# A nanobody against a Nitrosopumilales histidine kinase domain

The target is a histidine kinase domain-containing protein from Nitrosopumilales.

Target sequence: MPTADVKISCDPIRMTLVFTNLLTNAIDAINGSGAISVKVKQTKNKIIIDFENSGPTIPQDIMEKIFDPLFTTKSNGTGLGLPTCKKIVRQHNGDISVKNNPTTFTIELPQ

Starting nanobody, numbered sequentially along the chain: EVQLVESGGGLVQAGGSLRLSCVASGITISNDLLAWYRQPPGNERDWVATIYKKKEVYADSVKGRFTVSRDNAKNTLYLQMNSLEPEDTATYYCWDHKAIIWGQGTLVTVSS

All structures and effects on binding described here are a model's predictions, and none has been measured.

## CDR3 and the target helix

The first variant replaces H with L at position 97, in the binder's CDR3. It scores far below the starting design, which remains the template for further replacements. H97 rests against target L17 and T20 and forms a hydrogen bond with target N21, whereas the leucine variant has no reliable docked structure. Leucine offers similar bulk but no polar atoms, suggesting that this site needs hydrogen bonding as well as packing.

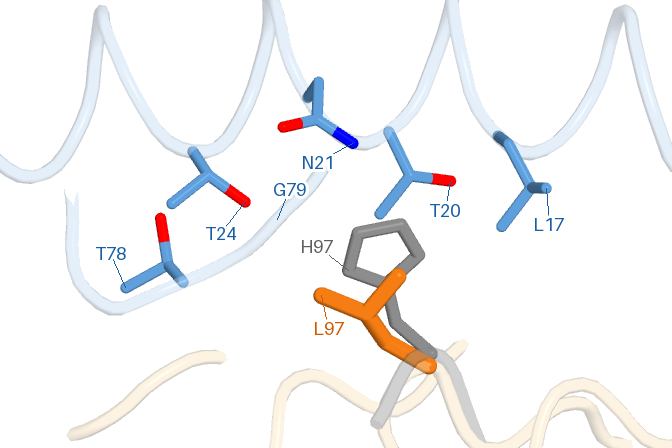
H to L at binder position 97, overlaid on the template's pose, with the old side chain gray, the new one orange, and target residues including L17, T20 and N21 blue. Only one of the repeated predictions is pictured each time, with dashes for its possible hydrogen bonds; the text counts only contacts that most of the models share.

## CDR1, CDR2 and their neighbors

Two CDR2 replacements follow, T to L at position 50 and V to I at position 57. The variant is predicted to bind much more weakly and is set aside. Binder T50 and V57 both lie against target L23, and the model cannot place the variant with confidence. Extra hydrocarbon might seem to suit a leucine partner, but enlarging both side chains may crowd it.

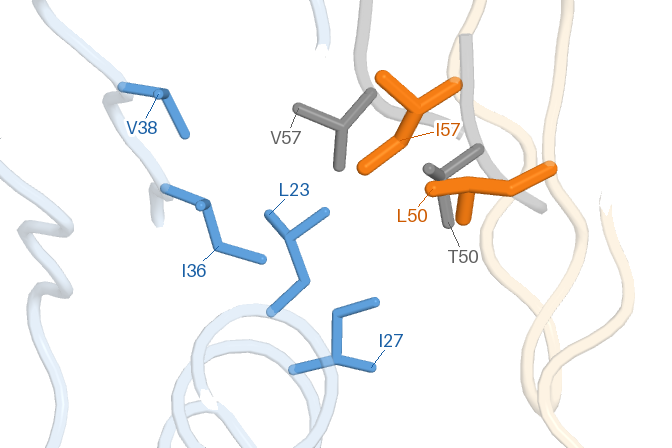
T to L at binder position 50 and V to I at 57, with target L23, I27, I36 and V38.

Replacing L with R at position 33, in CDR1, and Y with F at position 52, in CDR2, also scores far below the template. Binder L33 ordinarily meets target T20, while binder Y52 covers target T24 and I27. The variant has no dependable binding mode. A long, charged arginine may be hard to accommodate against the helix, though the missing tyrosine hydroxyl could also matter.

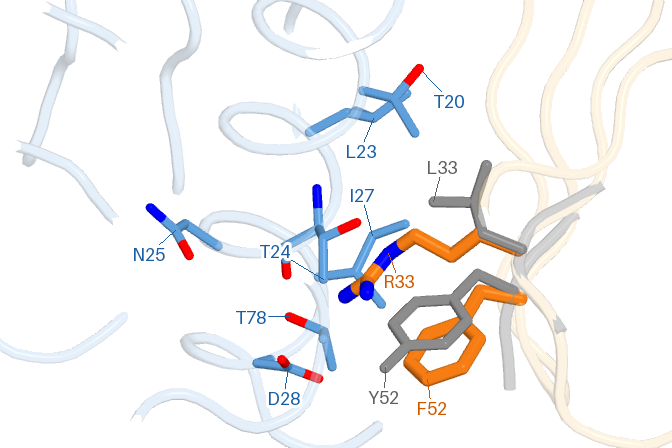
L to R at binder position 33 and Y to F at 52, overlaid on the template's pose near target T20, T24 and I27.

The next variant carries K to M at position 55 and A to Y at position 59, both in CDR2. It scores about level with the template, which is retained. Binder K55 touches target I27, I30 and I36 and donates a hydrogen bond to the backbone of target G34. Methionine keeps only the I27 and I30 contacts. Binder Y59 reaches target V40, where alanine had no consistent partner. Gains and losses may cancel, or both may be unimportant.

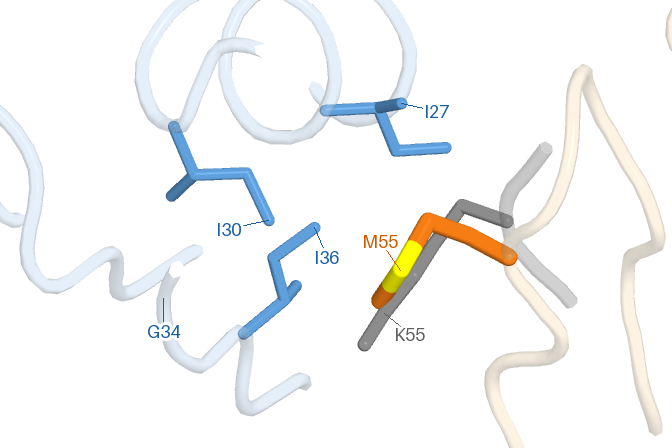
K to M at binder position 55, with target I27, I30, G34 and I36.

Y to F at position 52, now paired with I to M at position 100, gives much weaker predicted binding. In the template, binder Y52 lies over target T24 and I27, and I100 in CDR3 meets target L17. No convincing complex emerges for the variant. The recurrence of F52 casts suspicion on losing the hydroxyl, but flexible methionine could also be a poor substitute for branched isoleucine.

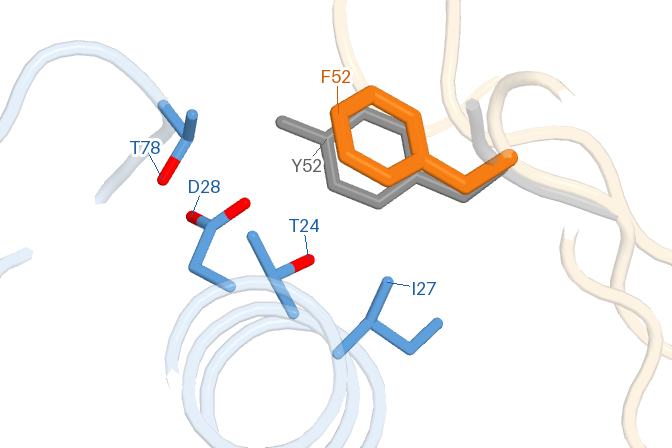
Y to F at binder position 52, overlaid on the template's pose near target T24, I27 and D28.

With L to N at position 33 and K to Y at position 53, the design falls far below the template and its placement becomes uncertain. The first replacement alters the binder's contact with target T20. The second removes the positive charge with which K53, in CDR2, forms a salt bridge to target D28. Losing that pairing is a plausible cost, although it is not tested separately.

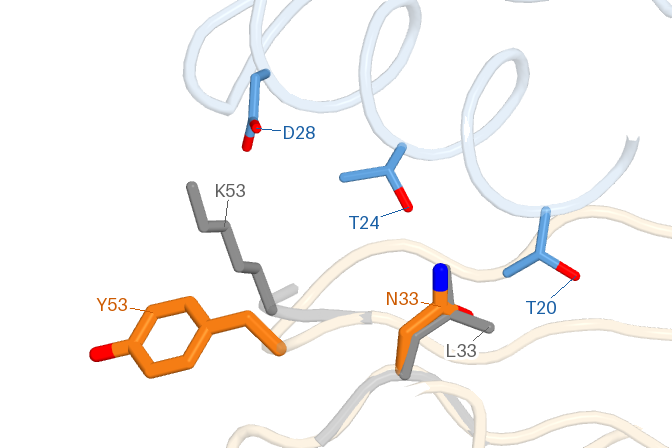
L to N at binder position 33 and K to Y at 53, overlaid on the template's pose near target T20, T24 and D28.

Another variant combines L to Y at position 33 with Y to Q at position 52. It is predicted to bind far more weakly, with no well-defined pose. A bulky ring now occupies the binder site that faced target T20, while the ring that covered target T24 and I27 is gone. The result may reflect crowding at one site, lost packing at the other, or both.

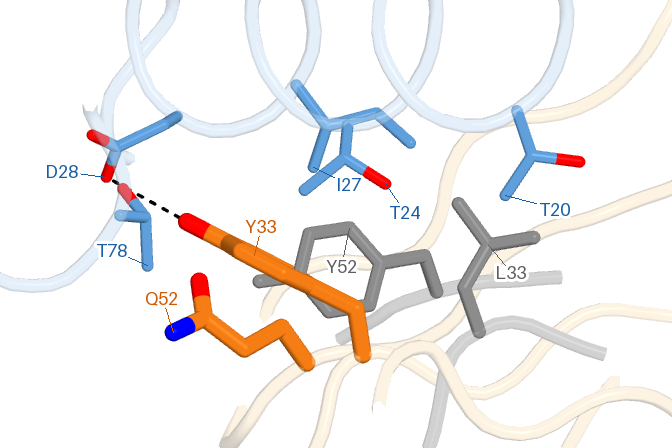
L to Y at binder position 33 and Y to Q at 52, with target T20, T24, I27 and D28.

## The CDR3 site beside target L17 and T20

H to T at position 97, made alone, scores below the template. The drop is smaller than with leucine, although the complex is again uncertain. Threonine can form hydrogen bonds, but it may be too short to reproduce histidine's contacts with target L17, T20 and N21. Together, the two replacements suggest that this position needs both polarity and reach.

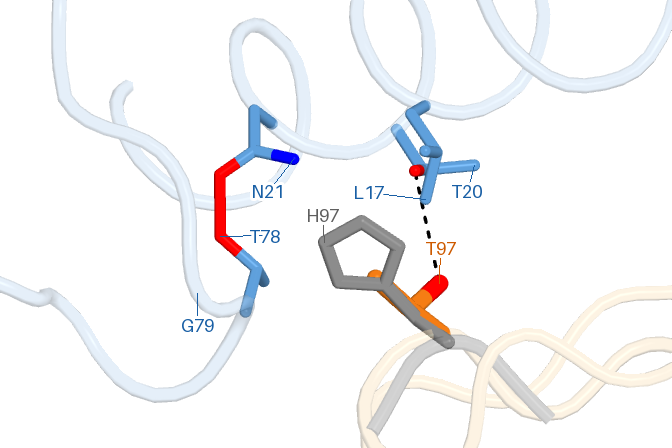
H to T at binder position 97, with target L17, T20 and N21.

## CDR2 around target I27, and the adjoining loops

K to Q at position 55 is predicted to bind more tightly, and this variant becomes the template. Binder Q55 stays against target I27 and I30, giving up lysine's contact with target I36 and its hydrogen bond to target G34. Nearby, binder V57 gains a contact with target I27. A neutral, polar side chain may suit the edge of this hydrophobic patch better than a charged one. The contacts alone do not explain the gain, since methionine touched the same residues.

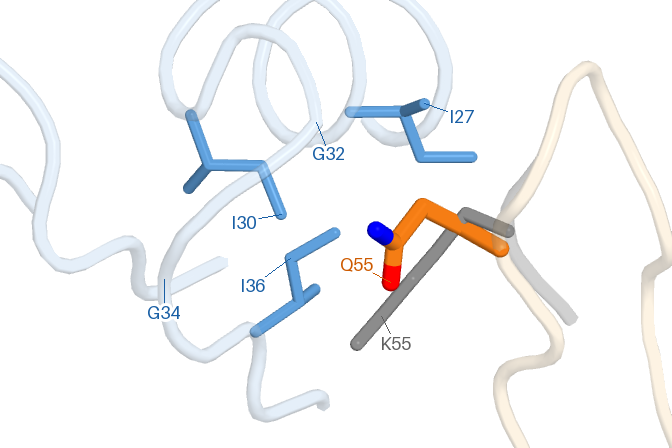
K to Q at binder position 55, with target I27, I30, G34 and I36.

On this template, Y to W at position 52 together with V to I at position 57 scores far lower and is dropped. Binder Y52 contacts target T24 and I27, and binder V57 now lies among target L23, I27 and I36. The variant cannot be docked reliably. Both replacements add volume near target I27, and the larger tryptophan ring may not fit there.

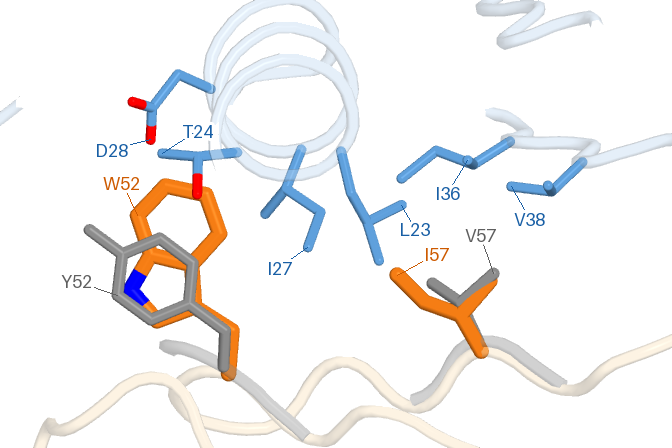
Y to W at binder position 52 and V to I at 57, overlaid on the template's pose near target L23, T24, I27 and I36.

Predicted binding is much weaker after L to P at position 33 and V to W at position 57, and the pose is unresolved. Proline removes a backbone NH and could distort the binder where it meets target T20. Tryptophan may overfill the space that valine occupies among target L23, I27 and I36. Either effect could account for the outcome.

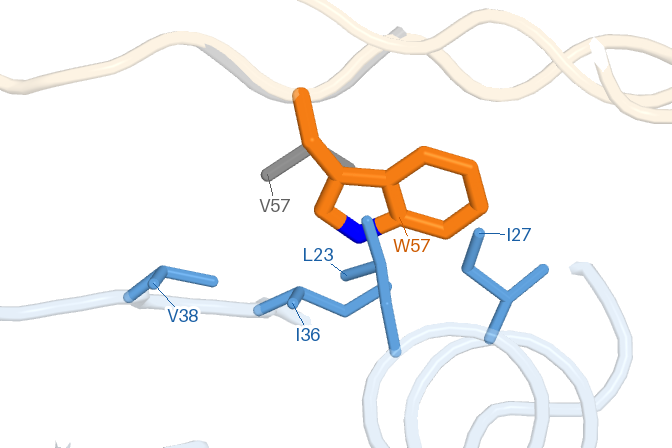
V to W at binder position 57, overlaid on the template's pose near target L23, I27, I36 and V38.

The single replacement Q to G at position 55 scores far below the template. Glutamine rests on target I27 and I30, whereas glycine has no side chain to offer and yields no trustworthy complex. Lysine, methionine and glutamine all reach those isoleucines, so this packing probably matters. Glycine may also make CDR2 too flexible.

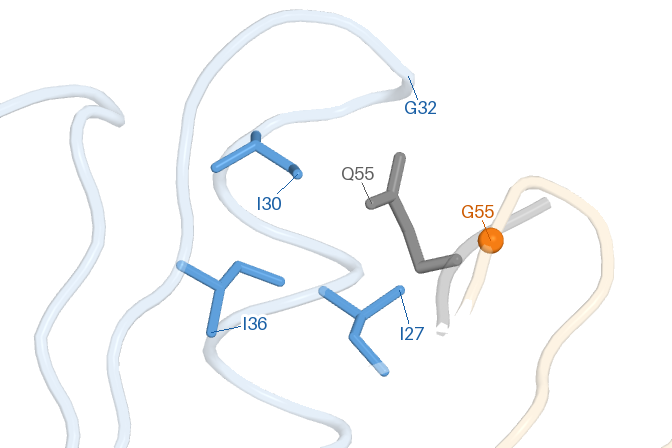
Q to G at binder position 55, with target I27, I30 and I36.

## The central helix face

A variant with L to F at position 33 and Y to D at position 52 is predicted to bind much more weakly. Its orientation on the target is uncertain. Phenylalanine adds bulk at the site facing target T20. Aspartate removes the binder ring covering target T24 and I27 and brings a negative charge near target D28, where repulsion is possible.

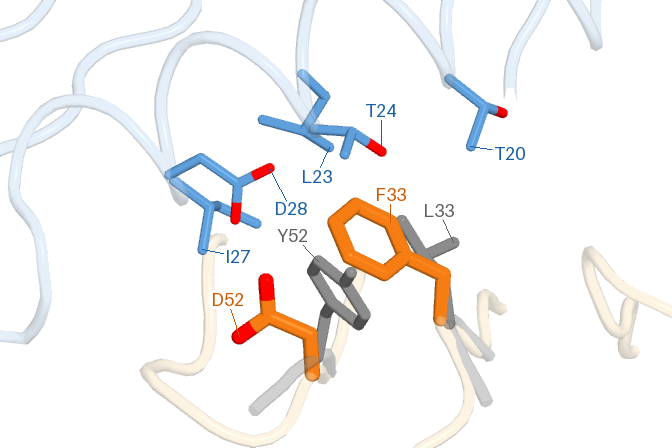
L to F at binder position 33 and Y to D at 52, overlaid on the template's pose near target T20, T24, I27 and D28.

T to I at position 50 with W to S at position 95 likewise lands far below the template, without a credible pose. Binder T50 touches target L23, and W95 in CDR3 spreads across target T16 and L17. Serine cannot supply such a broad surface, which makes lost packing a likely cause. Isoleucine may contribute too, as both variants enlarging position 50 fare badly.

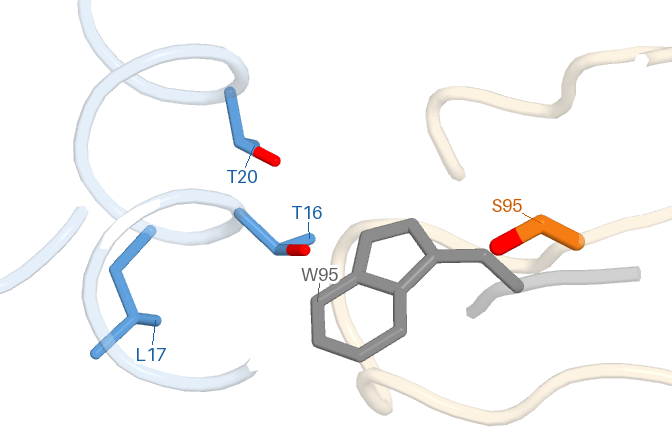
W to S at binder position 95, with target T16, L17 and T20.

Next come Y to L at position 52 and W to L at position 95. Predicted binding weakens sharply, and the model settles on no clear arrangement. The original binder rings cover target T24 and I27, and target T16 and L17, respectively. Leucine preserves hydrophobic character, so ring size or flatness may matter at one or both sites.

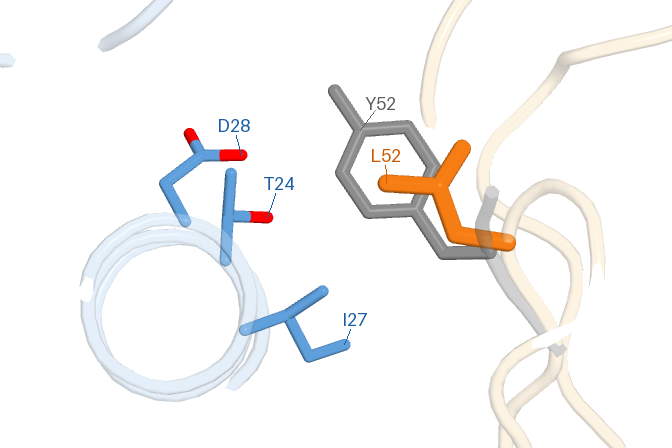
Y to L at binder position 52, overlaid on the template's pose near target T24, I27 and D28.

Replacing L with W at position 33 and Y with R at position 52 scores far below the template and leaves the binding mode undefined. Tryptophan puts a very large side chain opposite target T20. Arginine could in principle pair with target D28, but it sacrifices tyrosine's ring against target T24 and I27. Any such attraction appears insufficient to rescue the combination.

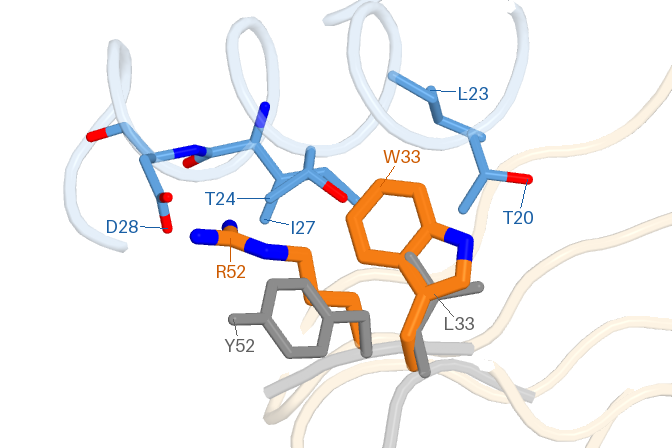
L to W at binder position 33 and Y to R at 52, overlaid on the template's pose near target T20, T24, I27 and D28.

L to T at position 33 with V to I at position 57 scores above the template and takes its place. Binder T33 touches target T24 as well as T20, while I57 keeps valine's partners, target L23, I27 and I36. The unchanged binder Y52 now contacts target D28 and forms a hydrogen bond with it. A smaller residue at 33 may let the helix sit closer, and isoleucine may fill its patch more fully, but their contributions cannot be separated. The earlier variants containing I57 may have suffered from their accompanying replacements.

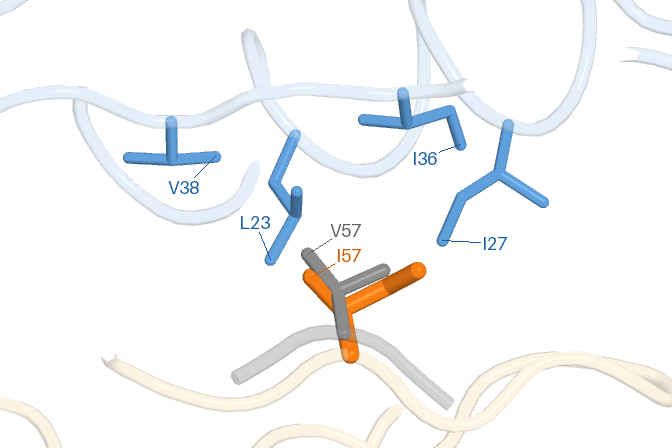
V to I at binder position 57, with target L23, I27, I36 and V38.

T to A at position 33 combined with H to Q at position 97 is predicted to bind more tightly than that template, and both replacements are kept. Binder A33 only grazes target T20 and T24, and binder Y52 loses its contact and hydrogen bond with target D28. Binder Q97 retains histidine's packing against target L17 and T20, but exchanges the hydrogen bond to target N21 for bonds to T20 and the L17 backbone. Glutamine fits the inferred need for polarity and reach, though alanine may share the credit.

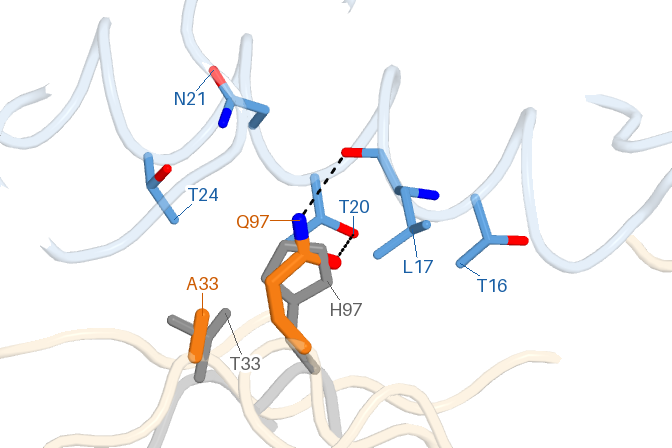
T to A at binder position 33 and H to Q at 97, with target L17, T20, N21 and T24.

## What the target asks of a binder

The best design carries L to A at position 33, K to Q at 55, V to I at 57 and H to Q at 97. It scores far above the starting nanobody, and its interface is predicted with confidence.

Its sequence is: EVQLVESGGGLVQAGGSLRLSCVASGITISNDALAWYRQPPGNERDWVATIYKKQEIYADSVKGRFTVSRDNAKNTLYLQMNSLEPEDTATYYCWDQKAIIWGQGTLVTVSS

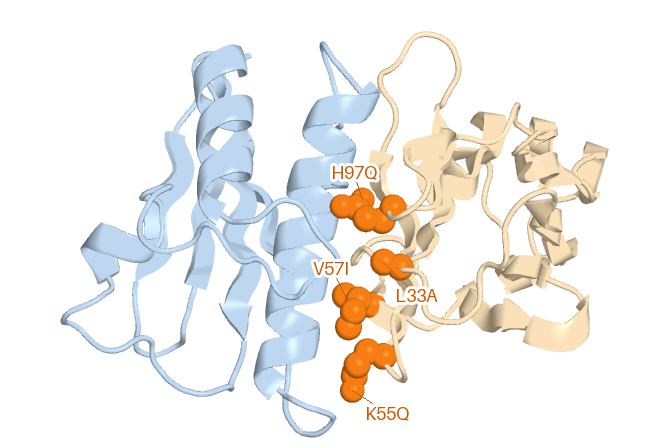
The final complex, with the target pale blue, the binder pale orange, and side chains that differ from the start as orange spheres.

The predictions favor broad aromatic and aliphatic packing along the target helix. Binder W95 covers target I13, T16 and L17, supported by binder I100 on L17 and framework Y37 and W102 on T16. Framework W47 meets target F19, L23 and V38. These framework residues are never varied, so their importance is inferred from contacts alone.

In CDR2, the favored arrangement has a compact threonine at 50 against target L23, tyrosine at 52 over target T24 and I27, and isoleucine at 57 among target L23, I27 and I36. Lysine at 53 supplies a positive charge opposite target D28. Every variant altering binder position 50, 52, 53, 95 or 100 scores far lower, although each carries two replacements.

Glutamine is favored at binder position 55, where it rests on target I27, and at 97, where it forms hydrogen bonds with target T20 and the L17 backbone. Position 33 appears to do best with a small side chain. The predictions argue most directly against glycine at 55 and leucine or threonine at 97, and more tentatively against bulky residues or proline at 33, tryptophan at 57, and giving up the rings at 52 and 95.